# Mutating a minibinder against an IclR family transcriptional regulator

The target, an IclR family transcriptional regulator: MTNEKARKPELKVASGDGVPVKPEKDRKFVEALSRGLDVLRAFSQGSVILGNQDIARLTGLPKPTVSRMTYTLTKLGYLSYNPVLEKYQLSSGVLALGYAYVSNLKVRQLAKPYMDEFARQTNMSVGLTCRDRLHMIYVENRLPPEASLLRMDIGLKLPMATTAAGRAYYCAVTDSARKLLDDAMSEKYGPEVWPEKKAGLERAMEDFQQHGFCLSLGEWDRNINTAGVPVRLQDGTIMALTCAAPSYLVSAEKLRESIAHQLAILASDIESLGV

The starting minibinder: MSELERFIEQLKGNPEQERIIKSLDDDELEAMQAELNALMEDIGDDEDPDKHQYRQLYEFVQFVLEERRERRRRQ

However plausible they seem, all structures and binding effects described here were computed, not measured.

## The binder's fourth helix

The first step was F60V. Relative to the starting design, which served as the first template, the predicted affinity was lowered. Neither sequence could be placed reliably on the target, so contacts could not explain the cost of the smaller side chain, and Phe60 stayed.

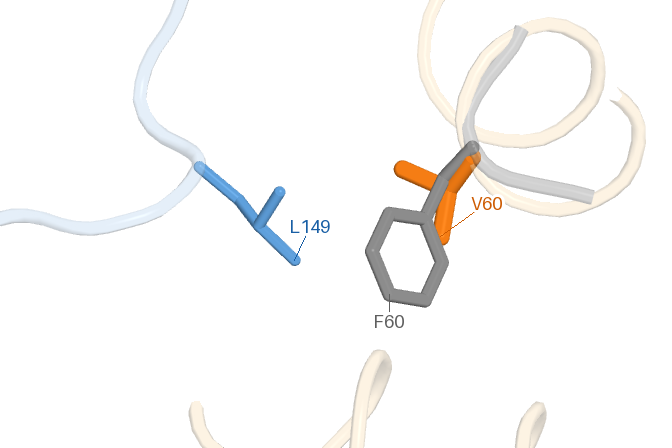
F60V beside target Leu149, with the old binder laid onto the new pose, the old side chain in gray, the new one in orange and the target in blue. The close-ups each come from a single predicted structure, whose polar contacts are dashed; some don't hold up in repeat predictions, and the text doesn't count them.

After H52F, the modelled interface was plausibly more stable, and this variant became the template. With His52 there had been no well-defined complex, whereas Phe52 settled against target Leu150, Met152, Leu156 and Trp220. These residues form a hydrophobic patch, which probably suited a nonpolar phenyl ring better than a polar imidazole.

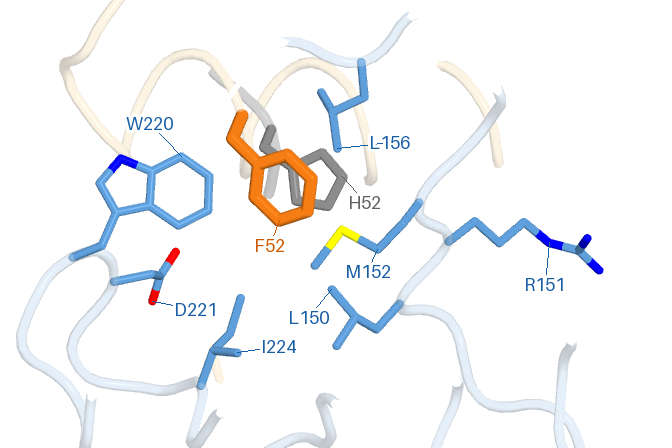
H52F among target Leu150, Arg151, Met152, Leu156, Trp220, Asp221 and Ile224.

## The second helix, the loop before it and the hydrophobic patch

One would expect the next variant, E18R, to bind just as tightly as the template. Binder Glu18 had rested on target Leu149, and arginine also reached Ser148. The indifference to charge suggested that contact came mainly from the side chain's hydrocarbon stem. Glu18 was retained.

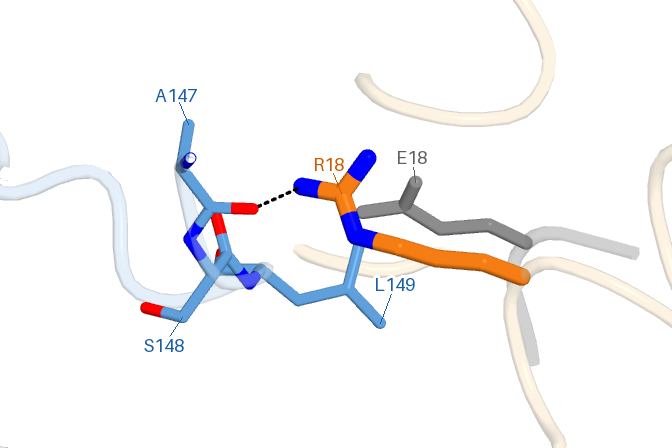
E18R beside target Ala147, Ser148 and Leu149.

K12E made the predicted interaction neither stronger nor weaker, and was not kept. Lys12, in a binder loop, had lain near target Arg222, while glutamate lay near target Asp221. One unfavorable pairing of like charges had apparently been traded for another.

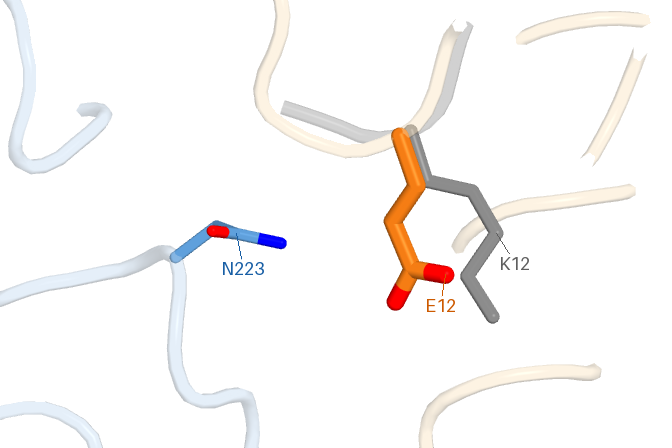
K12E near target Asn223.

The next step combined F52M/Q53E/R55Q/F60P. Predicted affinity fell sharply, and the binder lost its defined position. In the template, Phe52 had covered the hydrophobic patch, Gln53 had hydrogen-bonded to target Asp221, Arg55 had grazed target Gly46, and Phe60 had leaned on target Leu149. Losing the ring at 52, bringing an acid toward Asp221 and putting proline into a helix could each have hurt. All were discarded.

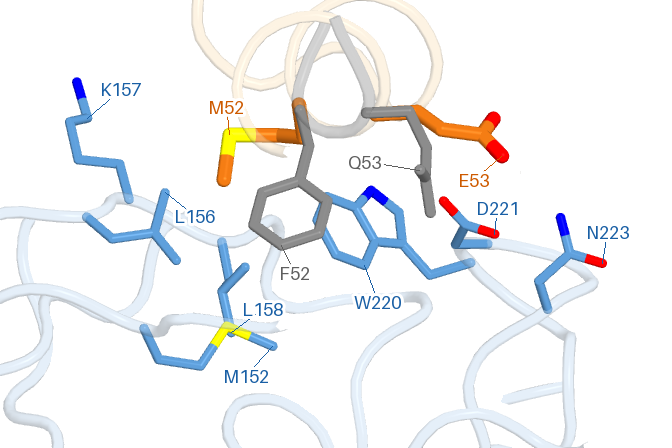
F52M and Q53E near target Met152, Leu156, Trp220 and Asp221, with the variant laid onto the earlier design's pose.

With G13Q, the modelled interface was plausibly less stable, so glycine stayed. Binder Gly13 had only brushed target Asn223 and Tyr248, yet the variant had no reliable placement. The loop may have needed glycine's backbone freedom, or lacked room for a side chain.

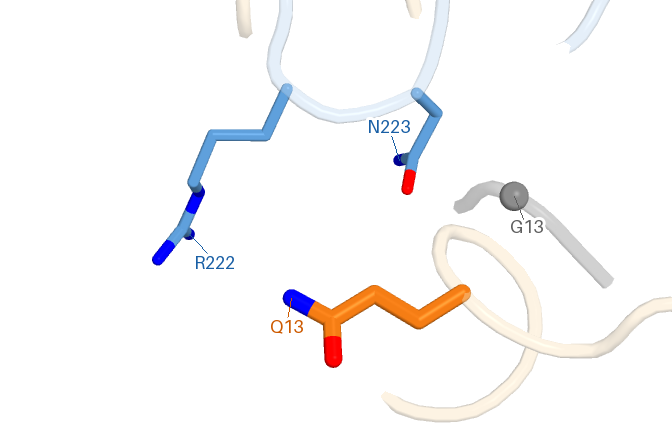
G13Q near target Arg222 and Asn223.

## Polar contacts with the target's loops and His135

The Q56N variant would be expected to bind more tightly, and it became the template. Binder Gln56 had lain against target Arg151 and hydrogen-bonded to its backbone. Asparagine, shorter by a methylene, bonded to the backbone of target Leu149 instead. The shorter amide perhaps fitted this loop better and had less flexibility to lose on binding.

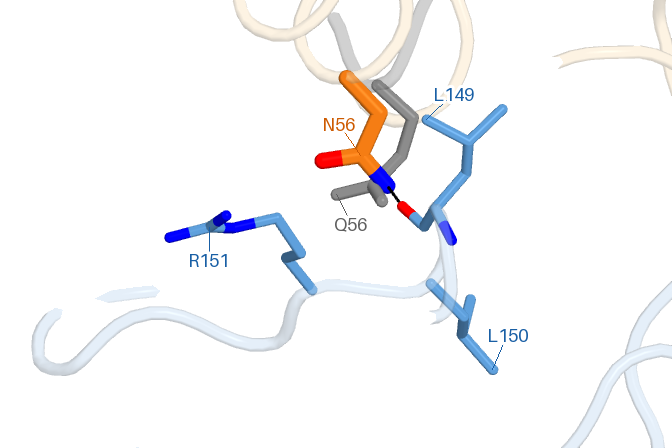
Q56N beside target Leu149, Leu150 and Arg151.

Relative to the template, E47D left the computed strength of the interaction about the same. Like Glu47, aspartate in this binder loop formed a salt bridge with target Lys188, hydrogen-bonded to His135, rested on His135 and Pro159, and bonded through its backbone to Trp220. It gave up contact with target Tyr189, which thus seemed dispensable. Glu47 remained in the template.

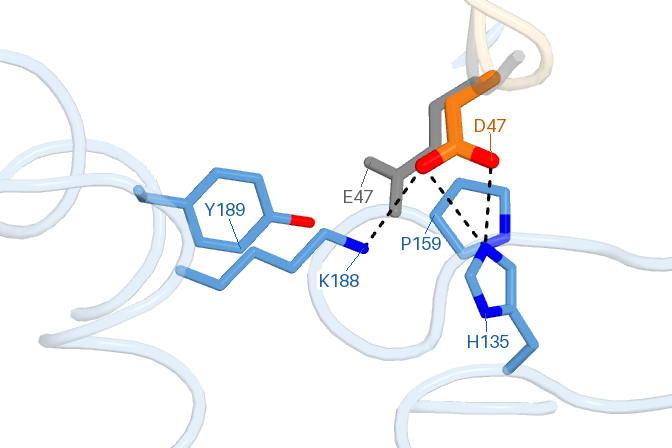
E47D among target His135, Pro159, Lys188 and Tyr189.

Next came G13N/E18F/P49E. Predicted affinity was greatly lowered, no convincing complex emerged, and the template stood. Binder Gly13 and Glu18 had made only glancing contacts, while Pro49 had sat against target Trp220 and Asp221. Glutamate there might have repelled Asp221, and replacing Gly13 had already proved costly once, but no single mutation could be blamed.

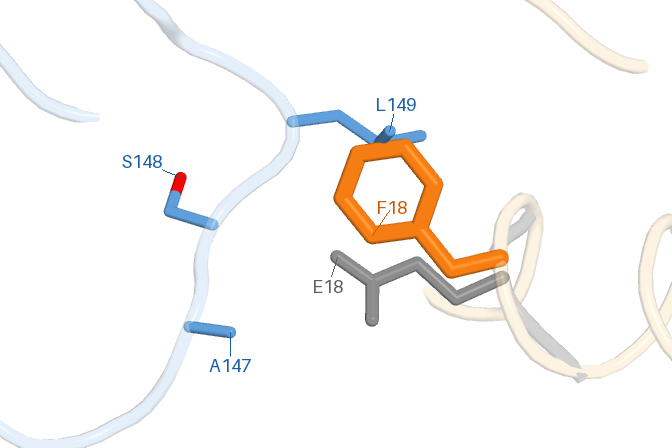
E18F near target Ala147, Ser148 and Leu149, with the variant laid onto the earlier design's pose.

After Q17R/E47D/F52H/F60Y, the modelled interface was plausibly far less stable, and the set was rejected. The binder again lacked a settled position. Its Gln17 and Phe60 had both touched target Leu149, and Phe52 had been nestled in the hydrophobic patch, by now also reaching target Arg151 and Ile224. Since E47D alone had been neutral and F52H undid an earlier gain, histidine was the likeliest cause.

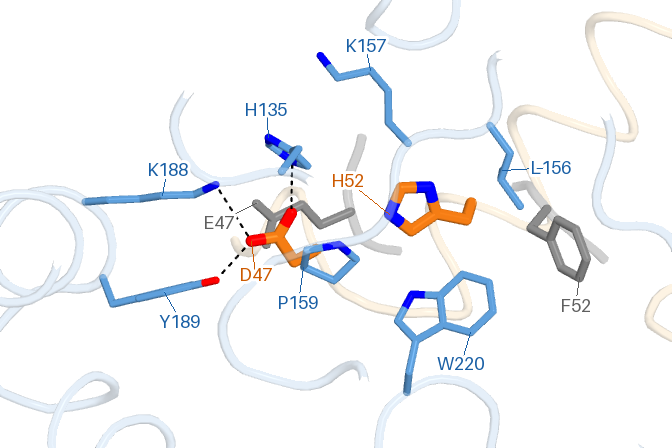
E47D and F52H near target His135, Leu156, Lys188 and Trp220.

One would expect Q17A/E47D/P49S to bind far more tightly than the template, and all three mutations were carried forward. Binder Ser49 preserved proline's packing on target Trp220 and Asp221 while adding hydrogen bonds to the Trp220 backbone and to Asp221. Unlike proline, serine can donate such bonds, making it a plausible source of the gain, although it was never tried alone. Ala17 kept only a light touch on target Leu149, and Asp47 behaved as it had before. The gain came despite binder Asp50 now lying near the similarly charged Asp221.

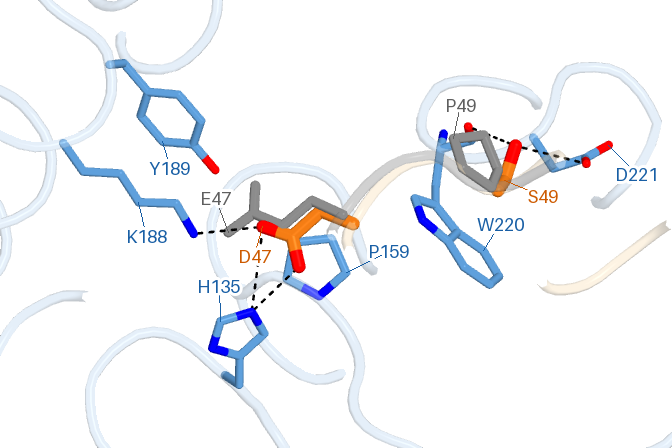
E47D and P49S beside target His135, Lys188, Trp220 and Asp221.

## The third helix

A38E made the predicted interaction neither stronger nor weaker. Neither alanine nor glutamate at this binder position made lasting contact with the target, so the new charge presumably had nothing to act on. Ala38 stayed.

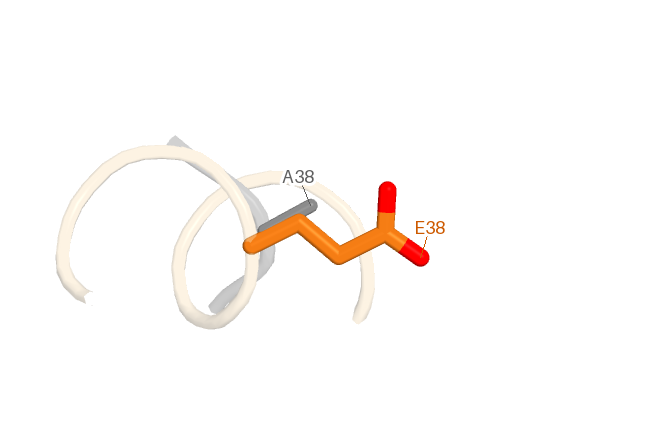
A38E, with no target residue close enough to be drawn.

With Q33L, the computed affinity was likewise neither raised nor lowered. Binder residue 33 also stayed clear of the target in both forms, leaving leucine no target surface to cover, and Gln33 was retained.

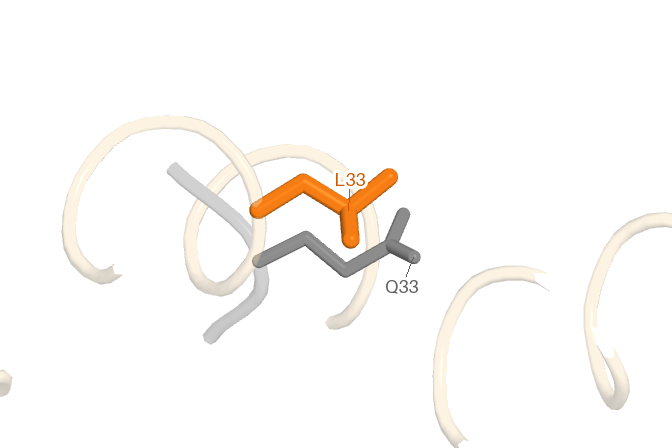
Q33L, too far from the target for any of its residues to be drawn.

## Around target Trp220 and Leu149

Following N14I/D47L/S49I/N56E, the modelled interface was plausibly much less stable. The variant could not be placed with confidence and was dropped. Binder Asn14 had merely skimmed target Tyr248, but the others had held polar contacts. Leucine could not replace the salt bridge from Asp47 to target Lys188, isoleucine lacked the hydroxyl of Ser49, and glutamate lacked the amide with which Asn56 probably bonded to the target backbone. Their separate costs remained unknown.

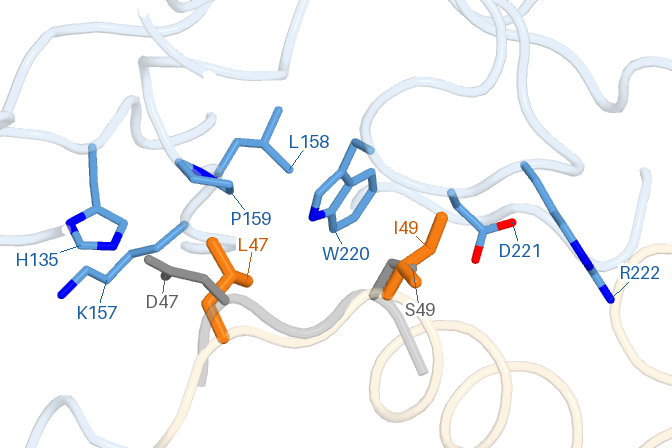
D47L and S49I near target His135, Pro159, Trp220 and Asp221, with the variant laid onto the earlier design's pose.

The E18L/D46E/L57I/F60Y variant would be expected to bind more tightly, and it became the template. Binder Leu18 spread across target Ala147, Ser148 and Leu149, where glutamate had met only Leu149. Asp46 had rested on target Gln45, whereas the longer Glu46 formed a salt bridge with target Lys157 and both packed against and hydrogen-bonded to His135. Ile57 still only grazed Leu149, and Tyr60 leaned on it as phenylalanine had. Elsewhere, binder Ala17 closed in on Leu149 and Asn56 on Arg151, while Asp47 stopped packing against His135. Broader nonpolar contact and the new charge pair could both have helped, but neither was isolated.

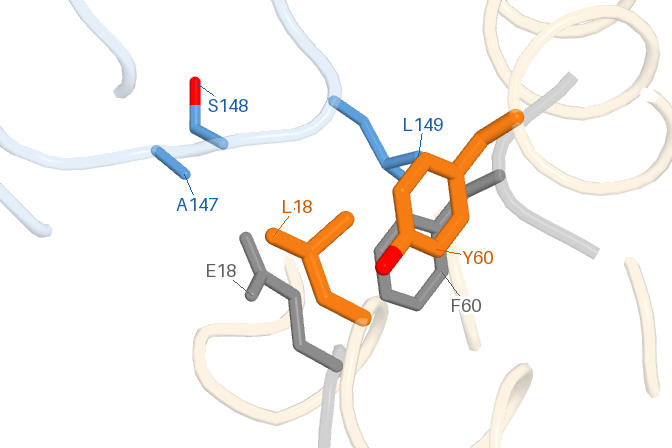
E18L and F60Y beside target Ala147, Ser148 and Leu149.

D48S left the predicted interaction about as strong as the template's, and was not adopted. Binder Asp48 had had no steady partner, and serine just brushed target Trp220. Binder Asp47 gained a hydrogen bond to target Tyr189 and Asp50 no longer lay close to target Asp221, yet these apparently favorable shifts brought no clear benefit.

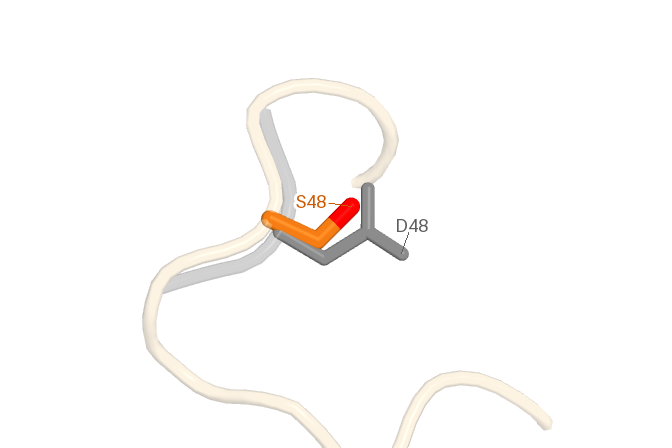
D48S, with no target residue near enough to be drawn.

A further step combined G13E/I21M/N56Q/I57E. Predicted affinity dropped steeply, no dependable complex remained, and the template was kept. Binder Asn56 had bonded to the backbone of target Leu149 and packed against Leu149 and Arg151, while Ile21 and Ile57 had lightly flanked Leu149. Reversing the Q56N gain, replacing Gly13 and setting a charge beside a leucine were all possible causes.

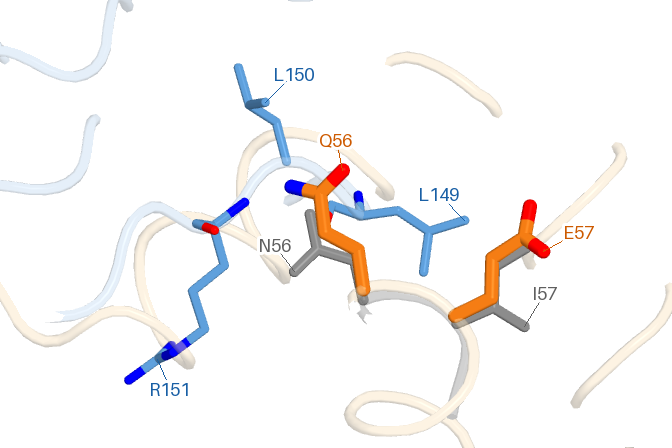
N56Q and I57E near target Leu149, Leu150 and Arg151, with the variant laid onto the earlier design's pose.

## The assembled interface

The best design carried Q17A/E18L/D46E/E47D/P49S/H52F/Q56N/L57I/F60Y. It had a confidently modelled interface and was predicted to bind far better than the starting design.

Its sequence: MSELERFIEQLKGNPEALRIIKSLDDDELEAMQAELNALMEDIGDEDDSDKFQYRNIYEYVQFVLEERRERRRRQ

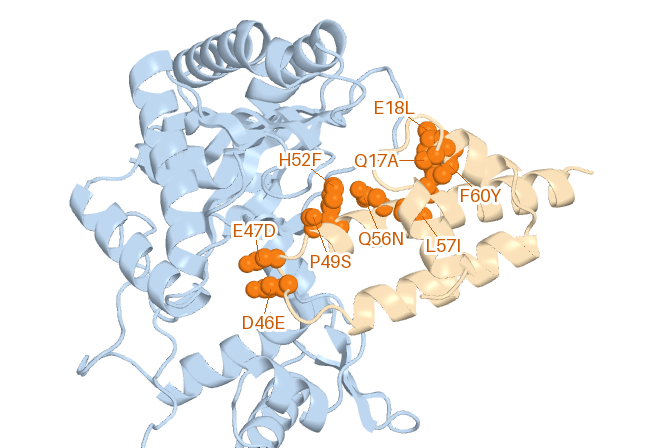
The whole final complex, with the target in pale blue, the binder in pale orange and the side chains that differ from the start as orange spheres.

## What the target wanted from a binder

The predictions favored phenylalanine at binder position 52, on the hydrophobic patch around target Met152, Leu156 and Trp220, and the short amide of Asn56 against the backbone of target Leu149. Each was supported by a single mutation.

On evidence from combined mutations, they also favored a small hydrogen-bond donor at binder position 49, beside target Trp220 and Asp221, and an acid at 46 long enough to reach target Lys157 and His135. Either acid served at binder position 47, facing target Lys188. Target Leu149 was covered by binder Ala17, Leu18 and an aromatic ring at 60, while binder Gln53 supplied a neutral partner for target Asp221.

The predictions argued against replacing binder Gly13, against histidine at 52 and, with less structural support, against valine at 60. Acids at 49, 53, 56 or 57 and hydrophobic side chains at 47 or 49 appeared only in combinations that fared badly, so they warranted caution. The mutations tried at binder positions 12, 33, 38 and 48 offered little either way.